The target is a DUF1330 domain-containing protein from Pseudomonadota.

Target sequence: MSIEPTDEQLAALVERDGGGPINMLNLLKFKDLATYPDGSDADLSGRDAYLRYGVKVAELIAALGGAFVFSSEANTLVVGQSDLDWDMVVIVNYPSVQAFLEMTESQAYQDLYVHREAGLESQILLQC

Starting nanobody (VHH), numbered sequentially along the chain: QVQLVESGGGSVQAGGSLRLSCAASGSISSIMSMGWFRQAPGKEREGVAALLTFFGITYYADSVKGRFTVSLDNAKNTVYLQMNSLKPEDTALYYCAAAKRWRNGALDPKLYDYWGQGTQVTVSA

Folding the sequences together gives this model.
Amino acid sequence: MSIEPTDEQLAALVERDGGGPINMLNLLKFKDLATYPDGSDADLSGRDAYLRYGVKVAELIAALGGAFVFSSEANTLVVGQSDLDWDMVVIVNYPSVQAFLEMTESQAYQDLYVHREAGLESQILLQC
Amino acid sequence: QVQLVESGGGSVQAGGSLRLSCAASGSISSIMSMGWFRQAPGKEREGVAALLTFFGITYYADSVKGRFTVSLDNAKNTVYLQMNSLKPEDTALYYCAAAKRWRNGALDPKLYDYWGQGTQVTVSA
Repeated sequence: MSIEPTDEQLAALVERDGGGPINMLNLLKFKDLATYPDGSDADLSGRDAYLRYGVKVAELIAALGGAFVFSSEANTLVVGQSDLDWDMVVIVNYPSVQAFLEMTESQAYQDLYVHREAGLESQILLQC
Repeated sequence: QVQLVESGGGSVQAGGSLRLSCAASGSISSIMSMGWFRQAPGKEREGVAALLTFFGITYYADSVKGRFTVSLDNAKNTVYLQMNSLKPEDTALYYCAAAKRWRNGALDPKLYDYWGQGTQVTVSA
């Protein structure tokens, strides 16, 4: 499953936690068209569906003391292999692993999740 | 590849308000930041307000904080600059700009790839 962590990945994140600030590197691939569970907005692009989540989650990130570090279109793969042409790169700083996890478990975040799911085809999330 | 068209400039008395618009077209899915810059006669172009378009985060020059608001209408691919409590020192040619990459320094004109033609704002005492 390319948009959700496995139990093993979450356990490793917690186990390796050094207690300080972290950066989260995101590679994002958007769906061509949004796929909401109720079938709504079927002509909306996946990118625009994800944007509904993105503008709101940015508010949550700021409130917990996080910050955006970098954002760009993903262009040329210079070294390595990937079956996907990634669309966007985003780096977000969080005060801690715990702050990140608390945000993702919050009701405010869960209320936004449907937009992320509707718009996002695949993601790499790498803790730095 | 990206075209930016400003509108909404004009003349007002000090204390007045204006709303600038910037319609974006072309390859706009690659745009990460849009902003407003201004240049007064004899001065360098300076950043006024900008937003990280995909995430809605806004930045303002200290001289305009609390008076100006930048916003984005994603459905129309249009960024706005609401200018309230205008002062004579706000008189300038205002430019819309867009960047394919965003990083710290969103108000640095050197980081912007695409520019509009500008719209004049004149604030009389």

All structures and binding effects described here are computed, and none has been measured.

## Trial 1: M32N

What does M32N do in the binder's CDR1?

Prediction: The variant is a comparable predicted binder, so the starting design remains the baseline. M32 packs against target strand residues S71, S72 and M88. Asparagine stays against both serines and hydrogen-bonds to S71, but loses M88, while binder S29 loses its backbone hydrogen bond to target R47. The gain and losses may cancel.

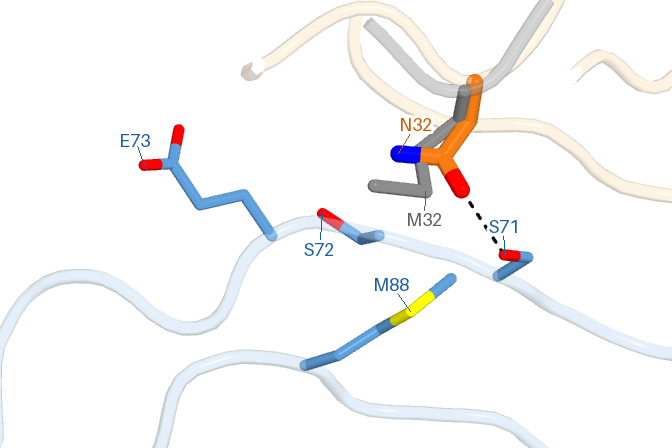
M32N beside target S71, S72, E73 and M88, with the old side chain gray, the new one orange and target residues blue. Throughout, dashed lines are the polar contacts of just the one model drawn; the discussion ignores those that don't recur across predictions.

## Trial 2: S29M

How does S29M, also in CDR1, fare?

Prediction: It is neither a better nor a poorer predicted binder, and the baseline stands. The backbone hydrogen bond to R47, on a target helix, survives. Methionine adds packing against that arginine, to no evident benefit.

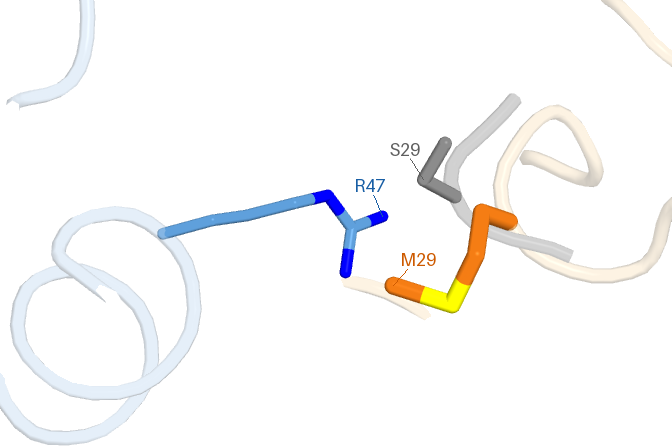
S29M with target R47.

## Trial 3: I28Y

What happens with an aromatic ring in CDR1, through I28Y?

Prediction: Predicted binding is essentially unchanged, and I28 stays. Neither isoleucine nor tyrosine touches the target consistently, which probably explains the indifference.

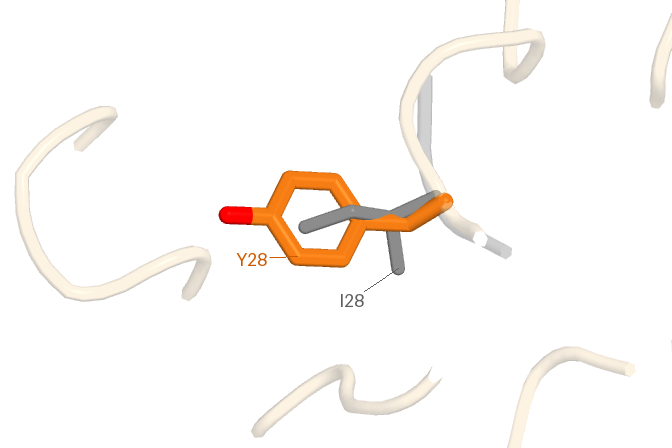
I28Y, with no target residue near enough to draw.

## Trial 4: W102F

What comes of W102F, which puts a smaller ring in CDR3?

Prediction: This is a better predicted binder and becomes the baseline. Like tryptophan, phenylalanine lies against target strand residues F68, V69 and F70 and forms a backbone-to-backbone hydrogen bond with S71. Neighboring binder R103 now also packs against target F70. The smaller ring may let the loop settle more closely along the strand.

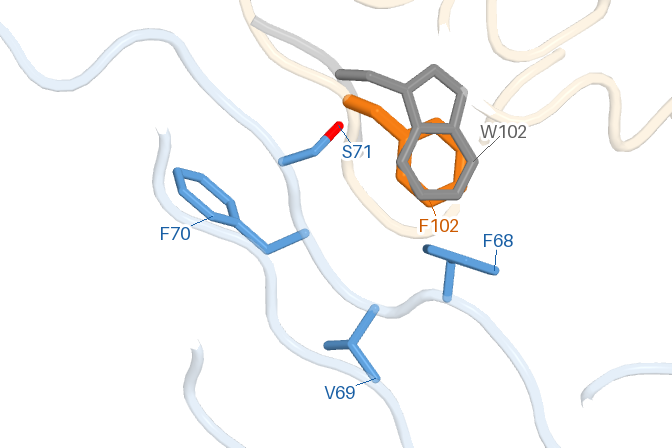
W102F with target F68, V69, F70 and S71.

## Trial 5: L52K

How does the design respond to a positive charge in CDR2, from L52K?

Prediction: It becomes a much poorer predicted binder, and L52 is kept. Leucine rests against target F68, a natural hydrophobic pairing. The lysine variant cannot be placed reliably on the target, so its contacts are unknown. A charge may be a poor substitute for that nonpolar packing.

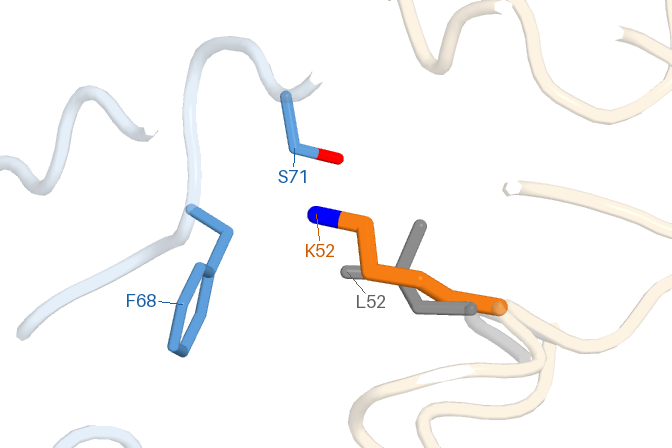
L52K with target F68 and S71.

## Trial 6: M32H

What does histidine do in CDR1, as M32H?

Prediction: M32H gives a better predicted binder and joins the baseline. Histidine retains methionine's packing against target S71, S72 and M88, and adds hydrogen bonds to S71 and to the backbone of S72 and E73. Asparagine also bonded to S71 but gave up M88, so the advantage plausibly lies in a ring that can both pack and hydrogen-bond.

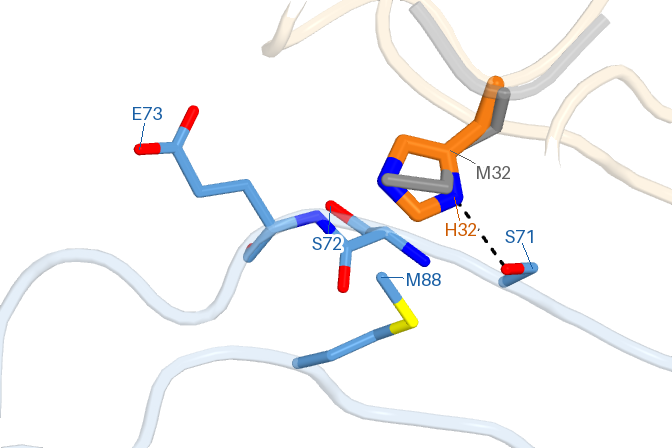
M32H with target S71, S72, E73 and M88.

## Trial 7: R103Y

What is the effect of R103Y in CDR3?

Prediction: The result is a better predicted binder, and Y103 is carried forward. Arginine and tyrosine both pack against target F70, so the partner does not change. A flat aromatic ring may suit that phenylalanine better than a flexible, charged chain.

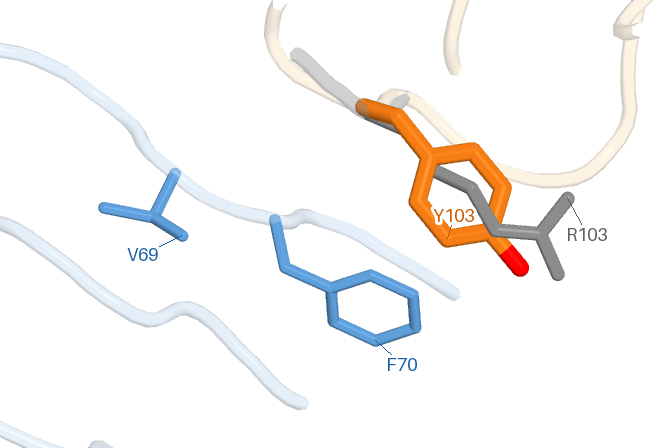
R103Y with target V69 and F70.

## Trial 8: F54P

What follows when F54P puts proline into CDR2?

Prediction: The proline variant is a better predicted binder and becomes the baseline. Binder F54 lies against target R47, Y50, L51 and M88. Proline keeps only L51, a helix residue that binder F55 now also reaches. Lost contacts alone would not explain a gain, but proline may stiffen the loop or leave room for F55 to seat itself.

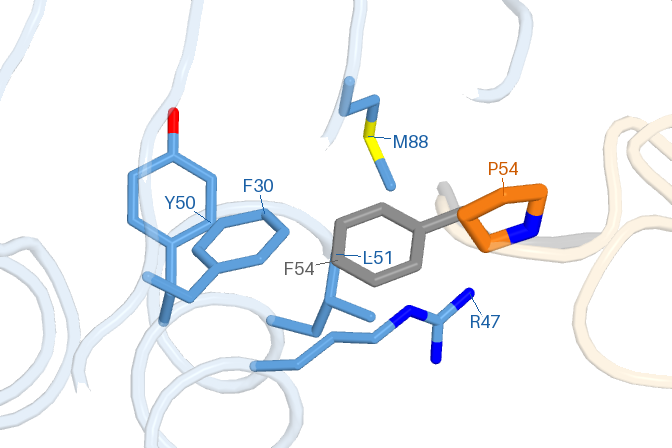
F54P with target F30, R47, Y50, L51 and M88.

## Trial 9: F55V

And what about the adjacent CDR2 replacement, F55V?

Prediction: This is a far poorer predicted binder, so F55 stays. The binder's phenylalanine bridges target helix residues L51 and G54 and strand residues F68, M88 and V90. Valine loses all of these and touches only V55 and A58 on the target helix. It appears too short to fill the hydrophobic space between helix and strands.

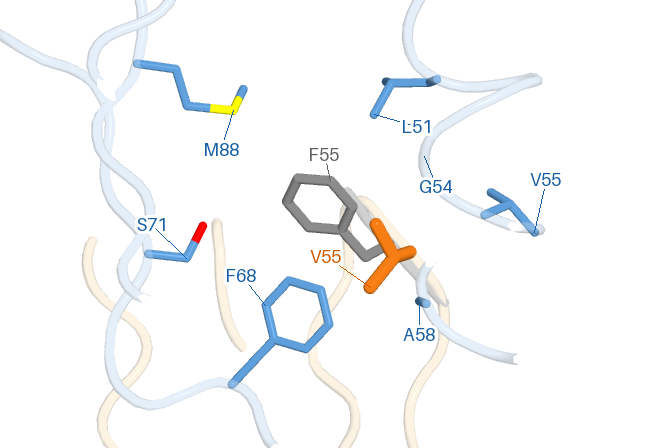
Binder F55V with target L51, G54, V55, A58, F68, S71 and M88.

## Trial 10: Y59M

How does Y59M, further along CDR2, compare with the baseline?

Prediction: The two are similar predicted binders, and Y59 remains. Tyrosine only grazes target F68, and methionine has no lasting contact, so there seems to be little to lose.

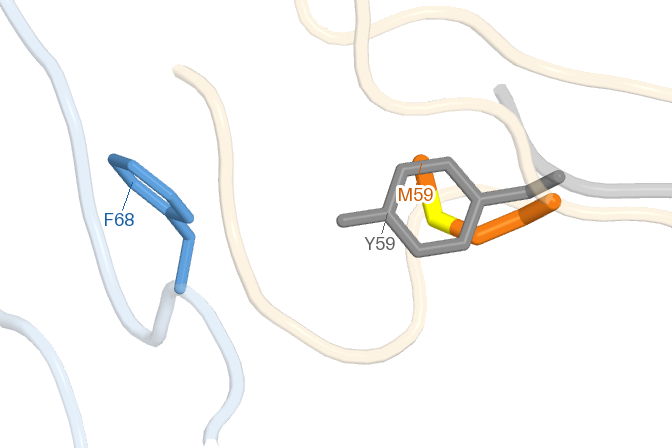
Y59M with target F68.

## Trial 11: R101F

What does an aromatic ring do at CDR3 position 101, with R101F?

Prediction: It makes a poorer predicted binder, and R101 is retained. In the baseline, arginine packs against target F70. Phenylalanine touches both F70 and S72, so the contacts do not explain the decline. Arginine's charge or flexibility may matter here, even though a ring helped at binder position 103.

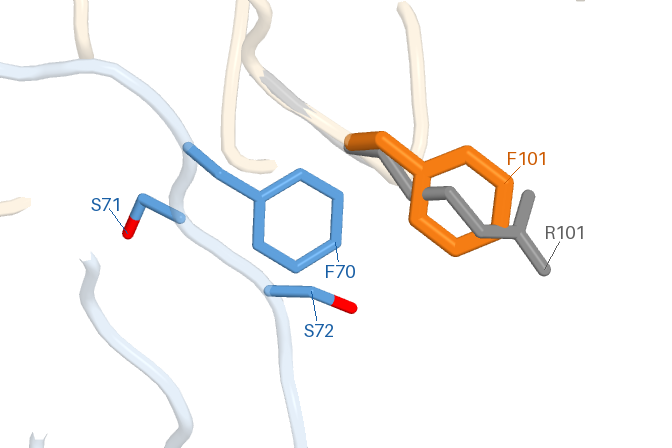
R101F with target F70, S71 and S72.

## Trial 12: S29D

What happens when S29D adds a negative charge to CDR1?

Prediction: The variant is an equivalent predicted binder, leaving the baseline as it is. Binder S29 by now only brushes target R47. Aspartate restores a backbone hydrogen bond to it, but no salt bridge appears despite the opposite charges. As with methionine, more contact here brings no clear reward.

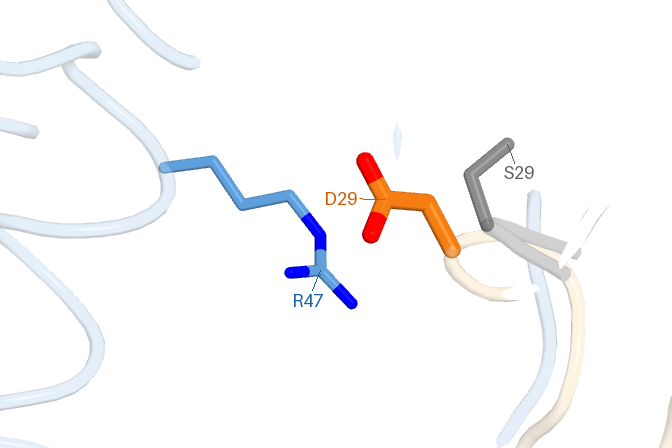
S29D with target R47.

## Trial 13: I57V

What results from shortening a CDR2 side chain through I57V?

Prediction: A better predicted binder results, and V57 enters the baseline. Isoleucine touches target A58 on the helix and F68 on the strand, whereas valine touches only F68. The smaller side chain may relieve crowding, though the contacts do not establish a cause.

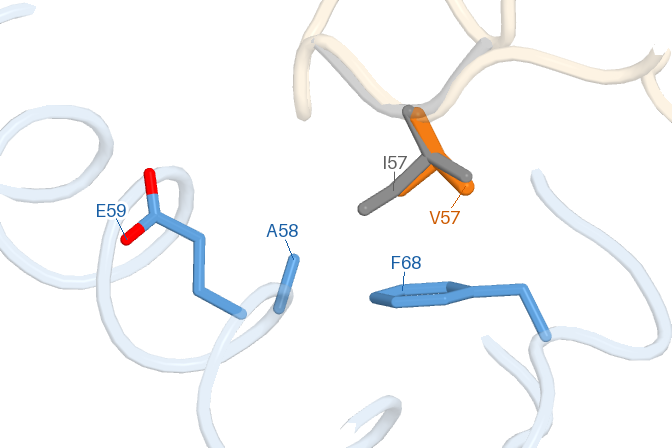
I57V with target A58, E59 and F68.

## Trial 14: F102N

How does a small polar residue fare in CDR3, with F102N?

Prediction: F102N is a poorer predicted binder and is not adopted. Asparagine preserves the backbone-to-backbone hydrogen bond with target S71, but loses the ring's packing against F68, V69, F70 and S71. Tryptophan, phenylalanine and asparagine all form that bond, so the side chain's fit to the strand probably distinguishes them.

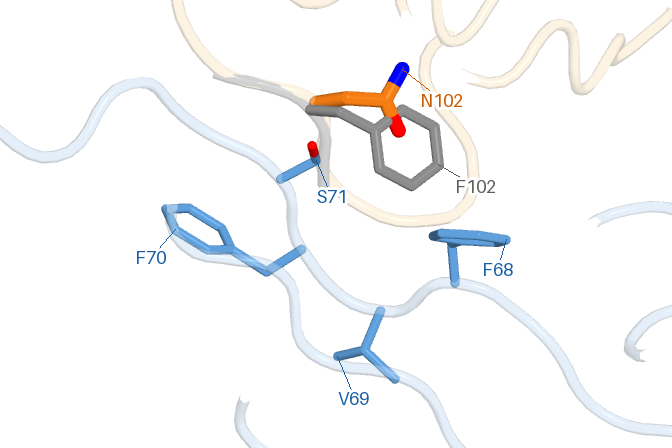
F102N with target F68, V69, F70 and S71.

## Trial 15: L52T

What does the CDR2 replacement L52T do?

Prediction: It yields a much poorer predicted binder, and the baseline keeps leucine. Threonine makes no stable contact where leucine met target F68, and binder F102 stops packing against target S71. Shorter and more polar, it probably cannot reach F68, and the disturbance seems to extend to CDR3.

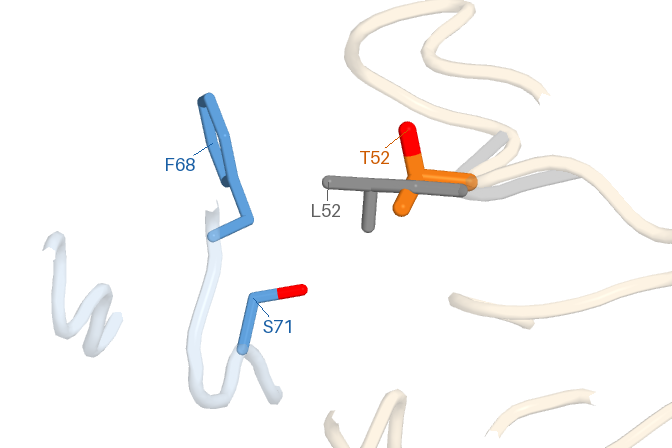
L52T with target F68 and S71.

## Trial 16: L52G

What if L52G removes that side chain altogether?

Prediction: This is a poorer predicted binder, though the drop is smaller than with lysine or threonine, and L52 stays. The position loses target F68, while binder R101 and F102 lose their packing against target S72 and S71, respectively. Elsewhere, binder H32 hydrogen-bonds to target E73, binder F55 reaches target Y50, and binder Y59 bonds to the backbone of target F68. These gains may partly offset the missing leucine.

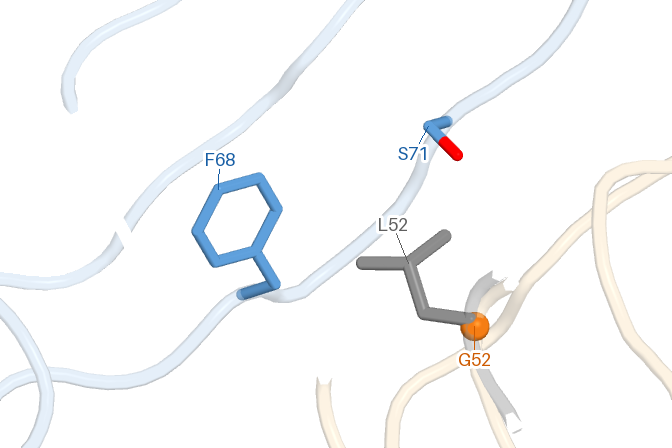
L52G with target F68 and S71.

## Trial 17: F55L

How does leucine compare with phenylalanine in CDR2, through F55L?

Prediction: Leucine makes a poorer predicted binder, so F55 is retained. It holds on to target G54 and F68 but loses L51, M88 and V90. The penalty is milder than valine's, suggesting that this hydrophobic site rewards size and reach.

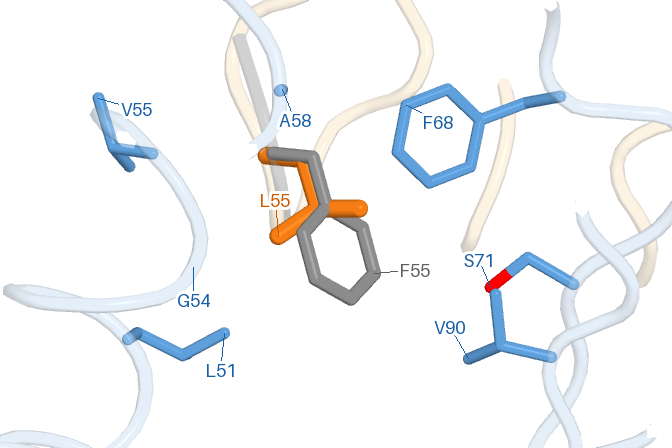
Binder F55L with target L51, G54, V55, A58, F68, S71 and V90.

## Trial 18: S30A

What does dropping a hydroxyl from CDR1 with S30A change?

Prediction: The design is about as good a predicted binder as before, and S30 stays. Serine and alanine both only skim target E73, so the hydroxyl seems dispensable. Binder H32 gains a hydrogen bond to E73 without a clear payoff.

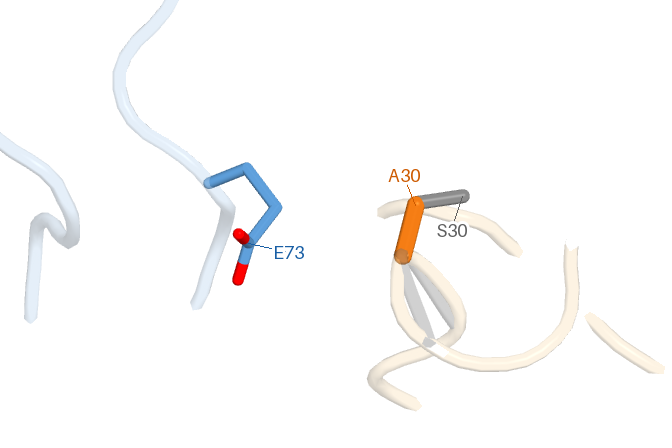
S30A with target E73.

## The resulting design

The best design carries M32H/F54P/I57V/W102F/R103Y. It is a far better predicted binder than the starting nanobody, and its interface is modelled with confidence.

Final sequence: QVQLVESGGGSVQAGGSLRLSCAASGSISSIHSMGWFRQAPGKEREGVAALLTPFGVTYYADSVKGRFTVSLDNAKNTVYLQMNSLKPEDTALYYCAAAKRFYNGALDPKLYDYWGQGTQVTVSA

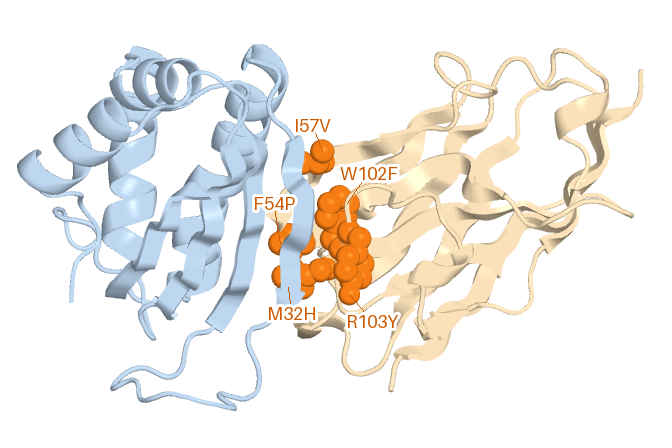
The final complex, with the target pale blue, the binder pale orange and side chains that differ from the start as orange spheres.

## What does this target want from a binder?

The predictions favor hydrophobic packing around target F68 and the neighboring helix. Binder position 55 does best with phenylalanine, which spans helix and strands, and position 52 with leucine against F68. Beside them, the more compact P54 and V57 are preferred to the original residues.

Along the target strand from F68 to E73, the predictions favor rings supported by hydrogen bonds. Binder H32 packs and bonds around S71, F102 lies along the strand, and Y103 meets F70. The backbones of binder F102 and N104 pair with target S71 and V69, respectively, although position 104 was never varied.

The replacements to avoid, by these predictions, are charged, polar or absent side chains at binder position 52, smaller aliphatic ones at 55, asparagine at 102 and phenylalanine in place of R101. Those tried at 28, 29, 30 and 59 make little difference. Throughout, the fit of a side chain appears to matter more than how many target residues it touches.